Student: The target is a type II toxin-antitoxin system HicB family antitoxin from Planctomycetota.

Target sequence: MLAEAGRIASTYSYVVEPSEEAGGYFGRTLELPYVMGDGRTQEACIDSVREATICAIATMLERGESPPEGATSPRSEQVNIRLTAMERLRIDLEARRAGFRSVSDYIRTAALRGTD

Starting antibody Fv: VH: EVQLVESGGGLVQPGGSLRLSCAASGLTFSHDNMSWVRQAPGKGLEWVSVFMINGKTFNADSVKGRFTISRDNSKNTLYLQMNSLRAEDTAVYYCARQSLTVPMDVWGQGTTVTVSS VL: DIQMTQSPSSLSASVGDRVTITCRASQSVSNYLNWYQQKPGKAPKLLIYAASTLQSGVPSRFSGSGSGTDFTLTISSLQPEDFAIYYCQEDMSGGRPGTFGPGTKVDIK

The two are predicted to dock like this:
């Protein structure tokens, strides 16, 4: 249970932000938003939230529940689309403006927006 | 089934103190975040305080420094210590559970606090 | 602090009507938006979370949509038991509960 929970948690995304309430940093798990951690440093906060996430996933597995799929899970499915030259240019520009490193990552993110 | 039962409400004068309790049955608190949410007469919902699974607590600004949330795992009971009470603290106080993946999905029936001279 | 508004503040409708309630946040809350139903003298009941996910046991006539700042709760065919006050709540802070909207009262016409 713990070994499987650790493997699943390694695919999860963690958000860390400064917090005066927490006396340092406050962290949460994107896939399990009600699992949280804290720490005086960013590193301590990440460790805290990761440990809490592992325990949470282990509890879900013990109950026979399916943990959410991690954002960094292997991608095994492919869809091919065709675009006009202008559509491709617009998507390239928007990906760069939004800070994405690749057009594929941008398209996936934009298409899934509002489905969570 | 998870059930939450609040108690400890009553009439209290401004400046007074009161301690609310929330007894849980069906599951243990150690796997969930637990909150107090209040509703003034004829008004909407206002989050008050949270006790998180990692033991951290947070309070709304309106009660910061006056209210303290705590938990006794051996009694499976959540508490809200309310000090320096004001008329605007008059409300029904609900205890609510927030699971690992779902927000406040279990609520108690509430306990009424009236702060009046 | 995120400020939440709801529109309309109240409405009257007949059984069978399609009802739409809007919630607006002062800044983006992504899809971290919950809807609750509260009947007189009762505790709130969770209907929808994550903008569009229907809570277990909630009838399929309830649906949620939106992201960012603008969200909608829809009741496709109003039933007698649906006359209540509906609250939205942002959940942007993760485990720390967020701000509730002021509520929308749905009354019998």

All structures and binding effects here are computed, and confirming them would take experiments.

Numbering each chain sequentially, what do heavy G55I, heavy Q98W and light D91F do?

Tutor: Together they are predicted to be advantageous, and this becomes the working design. The start has no reliable placement on the target. Now heavy I55 lies against target M36, G37 and D38, while heavy W98 and light F91 meet target Y34. Larger nonpolar side chains plausibly suit this patch, though their contributions cannot be separated.

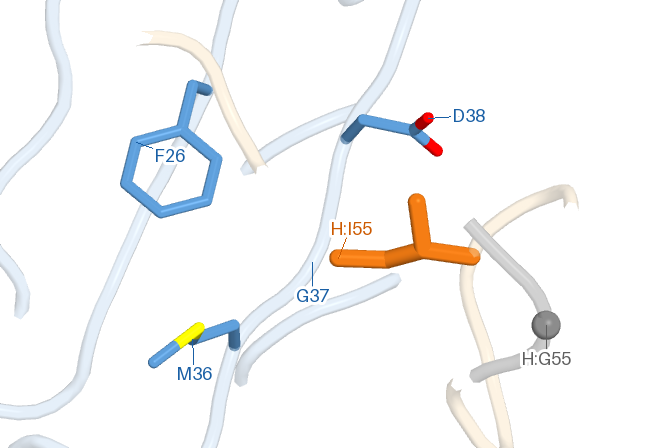
Heavy G55I beside target M36, G37 and D38, with the old residue gray, the new one orange and the target blue. Each close-up shows one of several predicted models, with close polar atoms joined by dashes; the text follows the consensus of the predictions, so the two can differ.

Student: What about heavy N33Q, heavy K56L and light F91Y?

Tutor: They are predicted to be tolerated, with no clear gain, so the working design stays. Heavy K56 only grazes target E21 and D38, whereas L56 nestles against A22, G24, Y25, D38 and R40 and makes a backbone hydrogen bond to D38. However, the pose shifts and heavy H31 loses its hydrogen bond to target T59, so gains and losses may cancel.

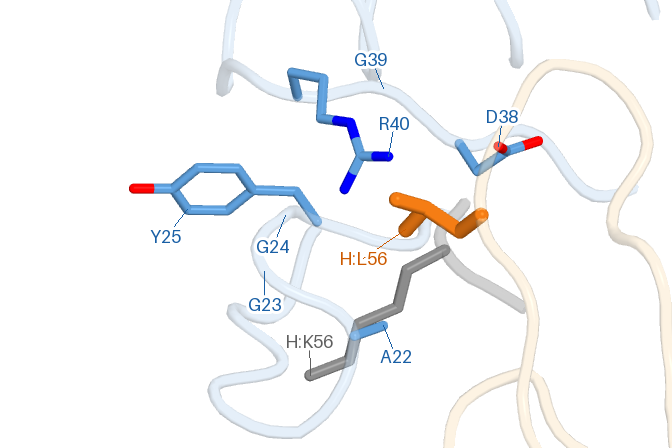
Heavy K56L near target A22, G24, Y25 and D38, with the old binder overlaid on the new pose.

Student: And heavy I53D, heavy F58Y and light G94P?

Tutor: Predicted binding is weaker, so they are dropped. Heavy Y58 and light P94 both reach target F26, but light M92 loses target F26 and M36. Heavy 53 has no lasting contact before or after, so any cost of its new charge is not apparent from the contacts.

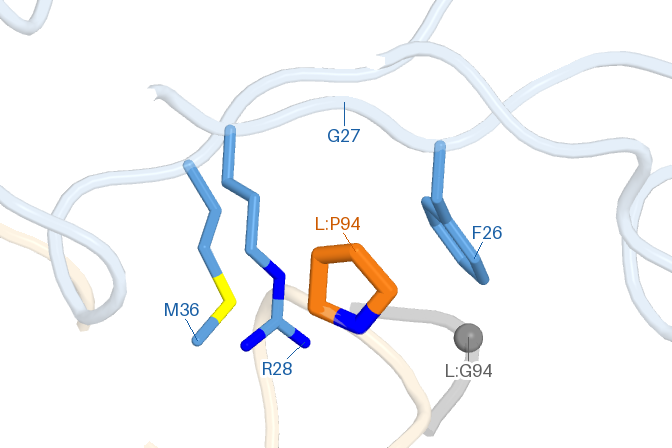
Light G94P near target F26, R28 and M36, with the old binder overlaid on the new pose.

Student: Suppose heavy F58Y and light G94P come with heavy K56L instead?

Tutor: That combination is predicted to be advantageous and becomes the working design. In a shifted pose, heavy L56 covers target G24, Y25 and F26, with a backbone hydrogen bond to D38. Heavy Y58 keeps target E21 and adds F26. Light P94 rests on target E17, F26 and R28, where glycine offered little surface. Enclosing the F26 ring probably helps, and the comparison with the previous design points to K56L, the absence of I53D, or both.

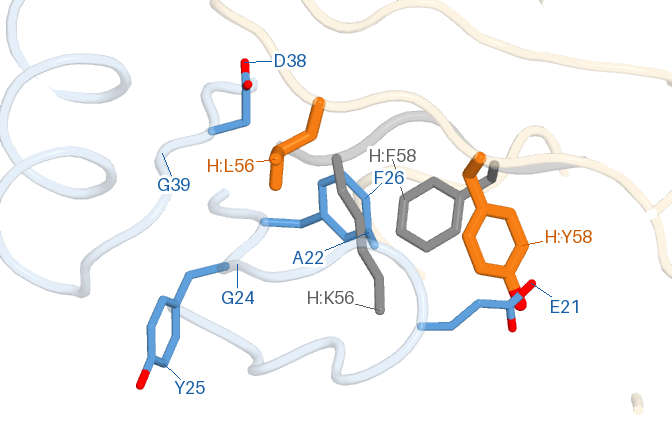
Heavy K56L and F58Y around target E21, Y25, F26 and D38, with the old binder overlaid on the new pose.

Student: How do heavy I55E, light L33I and light F91Y fare?

Tutor: Predicted binding is stronger, and all three are carried forward. Heavy E55 keeps the backbone hydrogen bond to target D38 and adds a salt bridge to R40, which isoleucine cannot make. Heavy N54 gains a hydrogen bond to target S48. Light Y91 preserves the phenylalanine's contacts with target R28, Y34 and M36, while light 33 gives up its faint touch on Y34.

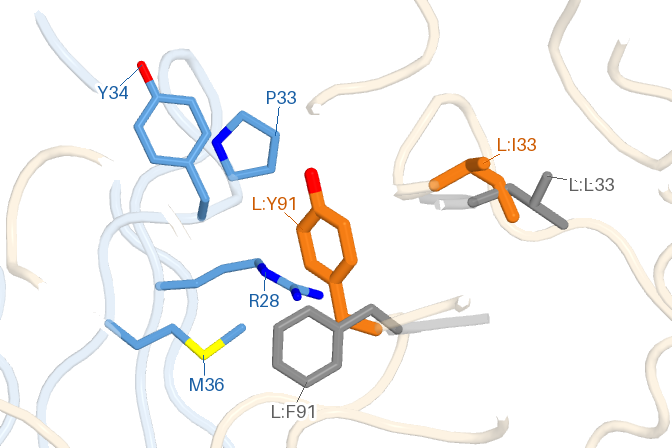
Light F91Y and L33I with target R28, P33, Y34 and M36.

Student: What happens with heavy S30D, I53D and T101V?

Tutor: They are predicted to be severely damaging, and the binder no longer has a dependable pose. In the working design, which stays, heavy S30 makes no stable contact, I53 skims target G37, D38 and S48, and T101 meets target A56 and T59. Aspartate near target D38 could be repelled, but that is only an inference.

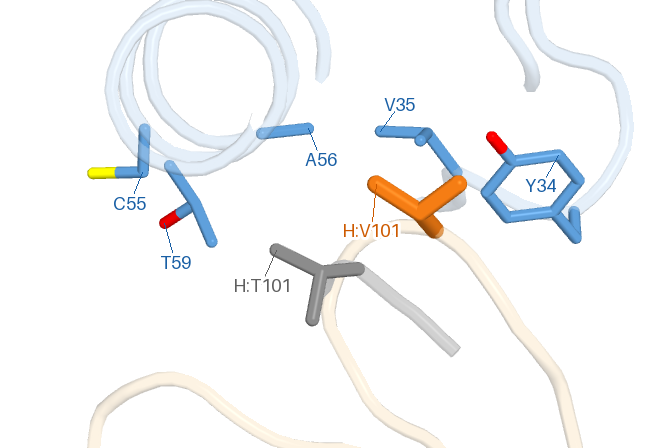
Heavy T101V near target C55, A56 and T59, with the variant overlaid on the earlier pose.

Student: What about heavy I53V with light S30N?

Tutor: The pair is predicted to be advantageous and joins the working design. The smaller heavy V53 still brushes target D38 and S48, and light 30 has no persistent contact either way. Heavy E55 even loses its salt bridge to target R40, so the contacts do not explain the gain.

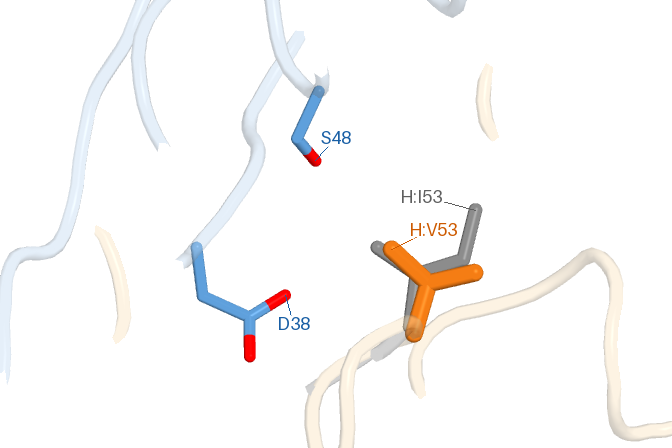
Heavy I53V near target D38 and S48, with the old binder overlaid on the new pose.

Student: And heavy N33P, light Y32I and light S93N?

Tutor: Predicted binding is much weaker, and none is kept. Light Y32 lies against target R28 and P33, whereas isoleucine keeps P33 and trades R28 for Y34. An aromatic face may suit arginine's flat, charged end better. Heavy P33 sits closer to target M36, but light Y91 loses target Y34.

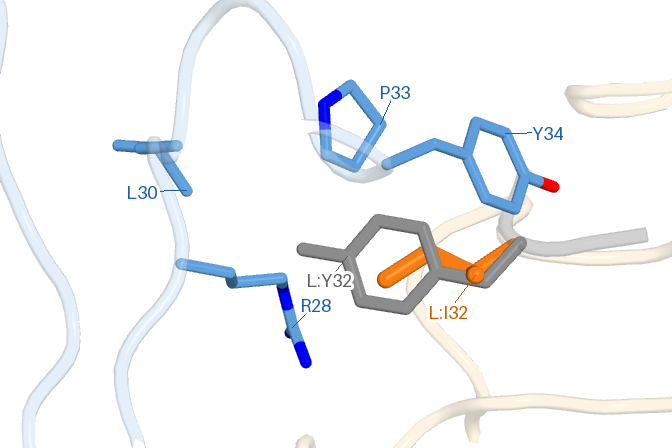
Light Y32I among target R28, L30, P33 and Y34.

Student: What do heavy E55I, heavy T101V and light S93R do?

Tutor: They are predicted to be very damaging and are discarded. Heavy I55 adds target R40, heavy V101 adds C55, and light R93 forms a salt bridge with E17. Yet heavy W98 loses both its hydrogen bond to the target Y34 backbone and its contact with M36. Additions at the edges apparently cannot compensate for disturbing the center.

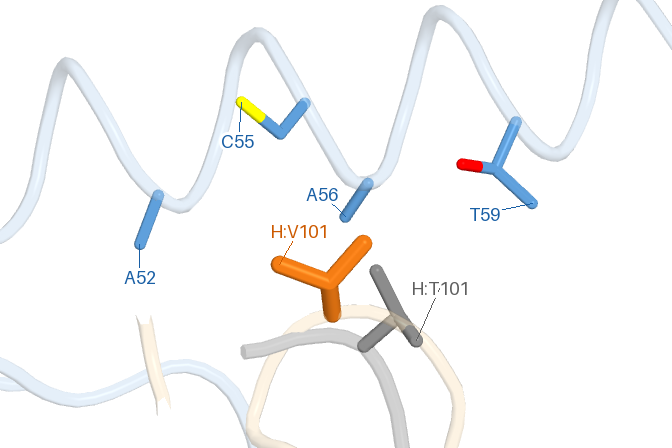
Heavy T101V beside target A52, C55, A56 and T59.

Student: How about heavy N33Q with heavy E55I?

Tutor: Predicted binding is weaker, so the working design stands. Heavy Q33 only grazes target M36, as asparagine does. Heavy I55 retains the backbone bond to target D38 and touches R40, but heavy M52 and light Y91 both lose target M36, which may be the cost.

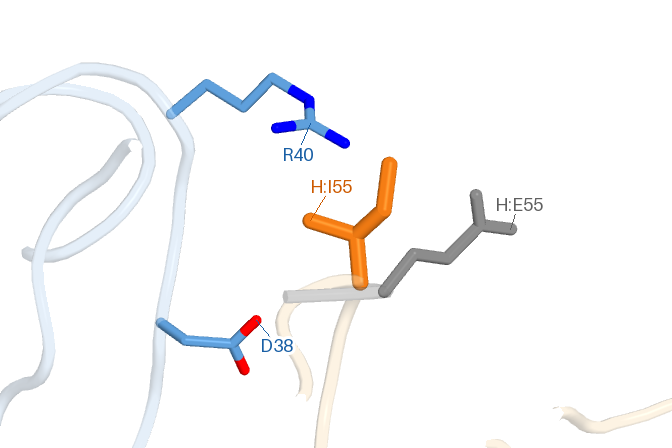
Heavy E55I with target D38 and R40.

Student: And light Y49M, Y91T and S93I?

Tutor: These are predicted to be highly damaging and are left out. Light T91 keeps the backbone hydrogen bond to target R28 but loses the ring's contacts with P33, Y34 and M36. Light M49 still meets target Y34, and light I93 makes only glancing contacts. Threonine is probably too small to fill the space at 91.

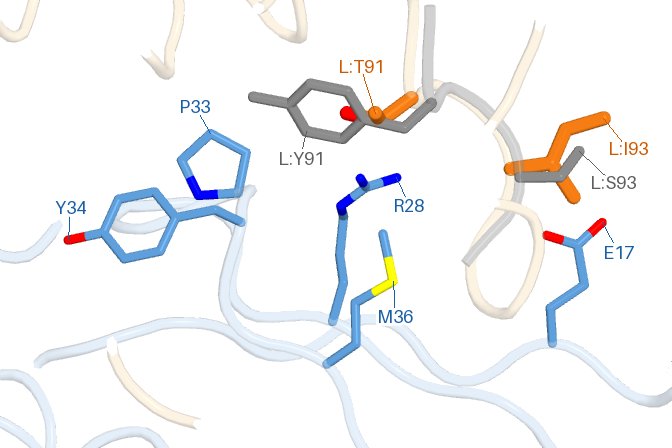
Light Y91T and S93I with target E17, R28, P33, Y34 and M36.

Student: What follows from heavy V53I, light Y32V and light S93N?

Tutor: Much weaker predicted binding, so they are not adopted. Light V32 keeps target P33 but loses R28, as isoleucine did. Heavy I53 skims more of the target, while heavy N54 loses its hydrogen bond to target S48. A ring at light 32 again looks useful, although S93N accompanies both replacements there and could share the blame.

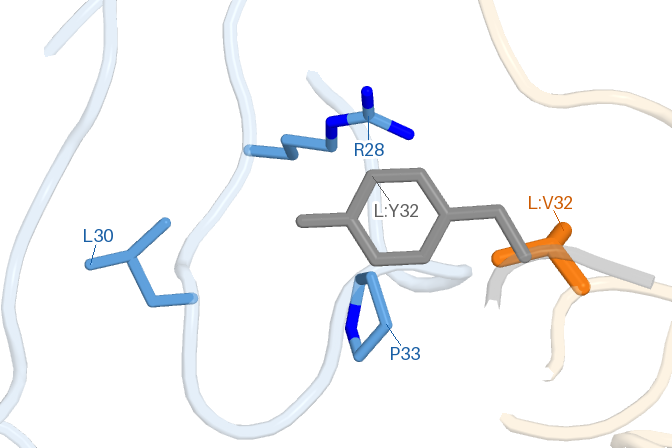
Light Y32V near target R28, L30 and P33.

Student: What if heavy E55I and T101V come as a pair?

Tutor: Predicted binding is far weaker even without light S93R, and the pair is dropped. Heavy I55 again touches target R40, and V101 spreads from target A56 to A52 and C55. Meanwhile heavy W98 loses its packing and hydrogen bond with target Y34. Valine resembles threonine in shape but lacks the hydroxyl, so it may seat this loop differently.

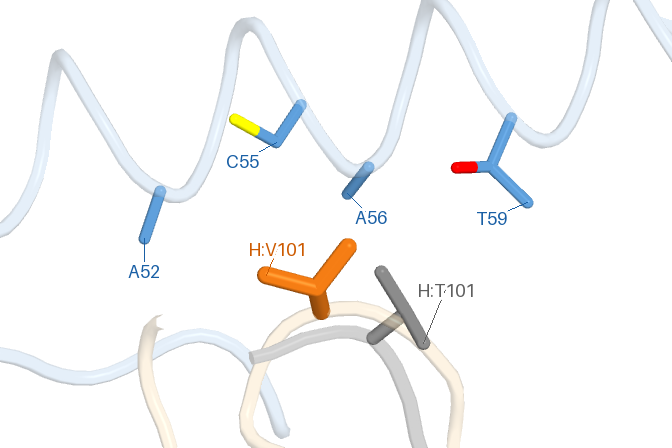
Heavy T101V against target A52, C55, A56 and T59.

Student: And heavy F29S with heavy E55I?

Tutor: They are predicted to be strongly damaging, so neither stays. Heavy I55 touches target R40 as before, while heavy M52 loses target M36 and heavy L100 loses A52. Heavy 29 has no regular target contact with either residue. Phenylalanine there usually supports the first heavy-chain loop from within, so serine might loosen it.

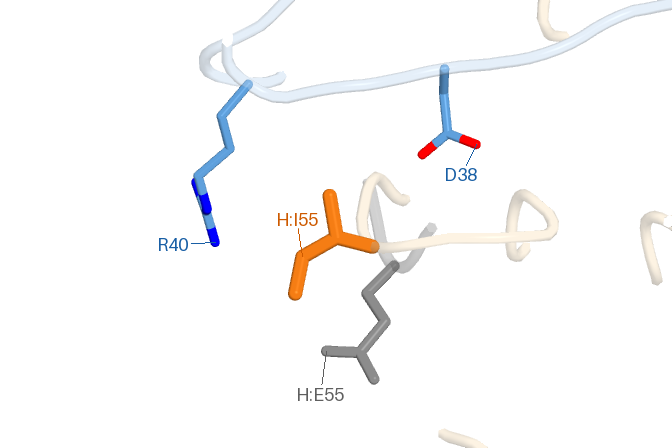
Heavy E55I next to target D38 and R40.

Student: What about heavy N33K, heavy N54S and light S93M?

Tutor: Predicted binding is much weaker, and the working design is unchanged. Heavy S54 keeps its own backbone bond to target D38, but loses asparagine's additional hydrogen bonds to the D38 backbone and to S48. Serine may be too short to bridge them. Heavy K33 presses on target M36, while heavy M52 and light Y91 lose it, and light M93 adds nothing.

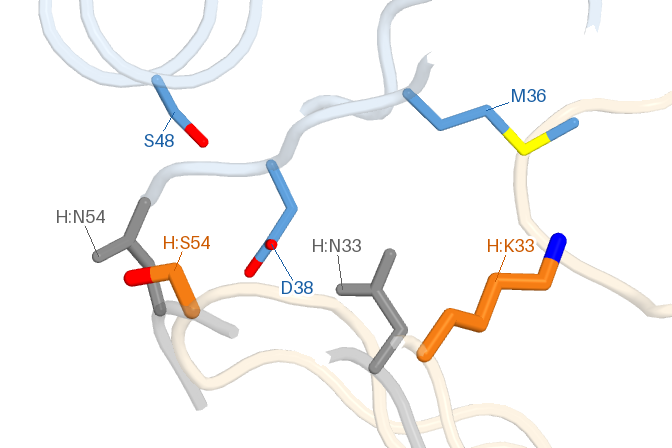
Heavy N54S and N33K with target M36, D38 and S48.

Student: And heavy V53D with heavy T101V?

Tutor: They are predicted to be damaging and are not retained. Heavy D53 loses valine's faint contact with target S48 and stays near the like-charged D38. Heavy V101 moves from target A56 to T59. Either replacement could be responsible.

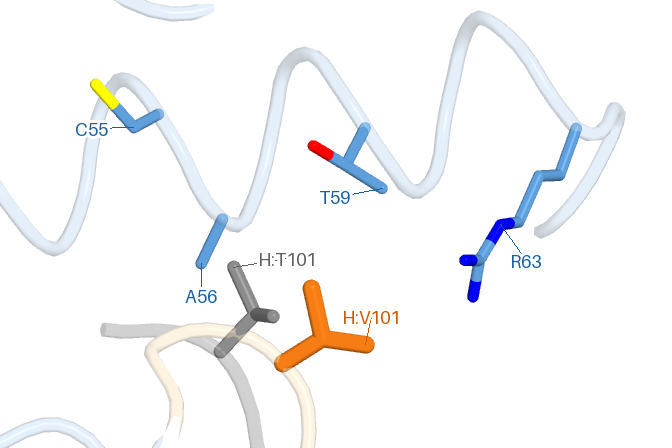
Heavy T101V near target C55, A56, T59 and R63.

Student: Which design comes out best overall?

Tutor: The working design, whose predicted binding is far stronger than the start's, with a confidently modelled interface. It carries heavy I53V, G55E, K56L, F58Y and Q98W, plus light S30N, L33I, D91Y and G94P.

Its sequence: VH: EVQLVESGGGLVQPGGSLRLSCAASGLTFSHDNMSWVRQAPGKGLEWVSVFMVNELTYNADSVKGRFTISRDNSKNTLYLQMNSLRAEDTAVYYCARWSLTVPMDVWGQGTTVTVSS VL: DIQMTQSPSSLSASVGDRVTITCRASQSVNNYINWYQQKPGKAPKLLIYAASTLQSGVPSRFSGSGSGTDFTLTISSLQPEDFAIYYCQEYMSPGRPGTFGPGTKVDIK

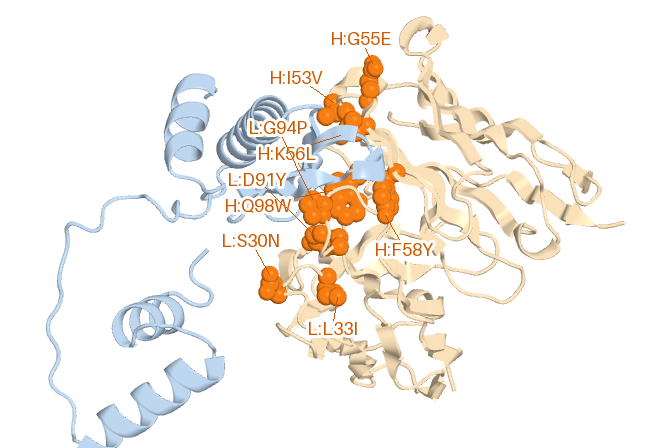
The whole final complex, with the target pale blue, the binder pale orange and side chains that differ from the start as orange spheres.

Student: So what does this target want from a binder?

Tutor: The predictions favor aromatic rings around target P33, Y34 and M36, supplied by heavy W98 and light Y49 and Y91, with light Y32 against target R28. They favor nonpolar surfaces around target F26, from heavy M52, L56 and Y58 and light P94.

Hydrogen bonds secure this packing. Heavy 54 to 56 bond through their backbone to target D38, as light 91 and 92 do to R28, and the heavy N54 side chain reaches target S48. At the edges, heavy L100 and T101 meet the target helix at A52, C55 and A56, and heavy K64 pairs with target E21.

The favored design has a small nonpolar residue at heavy 53 and glutamate at heavy 55, even without a lasting salt bridge. Avoid aspartate at heavy 53, valine at heavy 101, a return to isoleucine at heavy 55, and shrinking heavy F29, heavy N54 or the light-chain tyrosines, though each was seen only alongside other replacements. Extra contacts at the rim are not expected to pay when the hold on target Y34 and M36 loosens.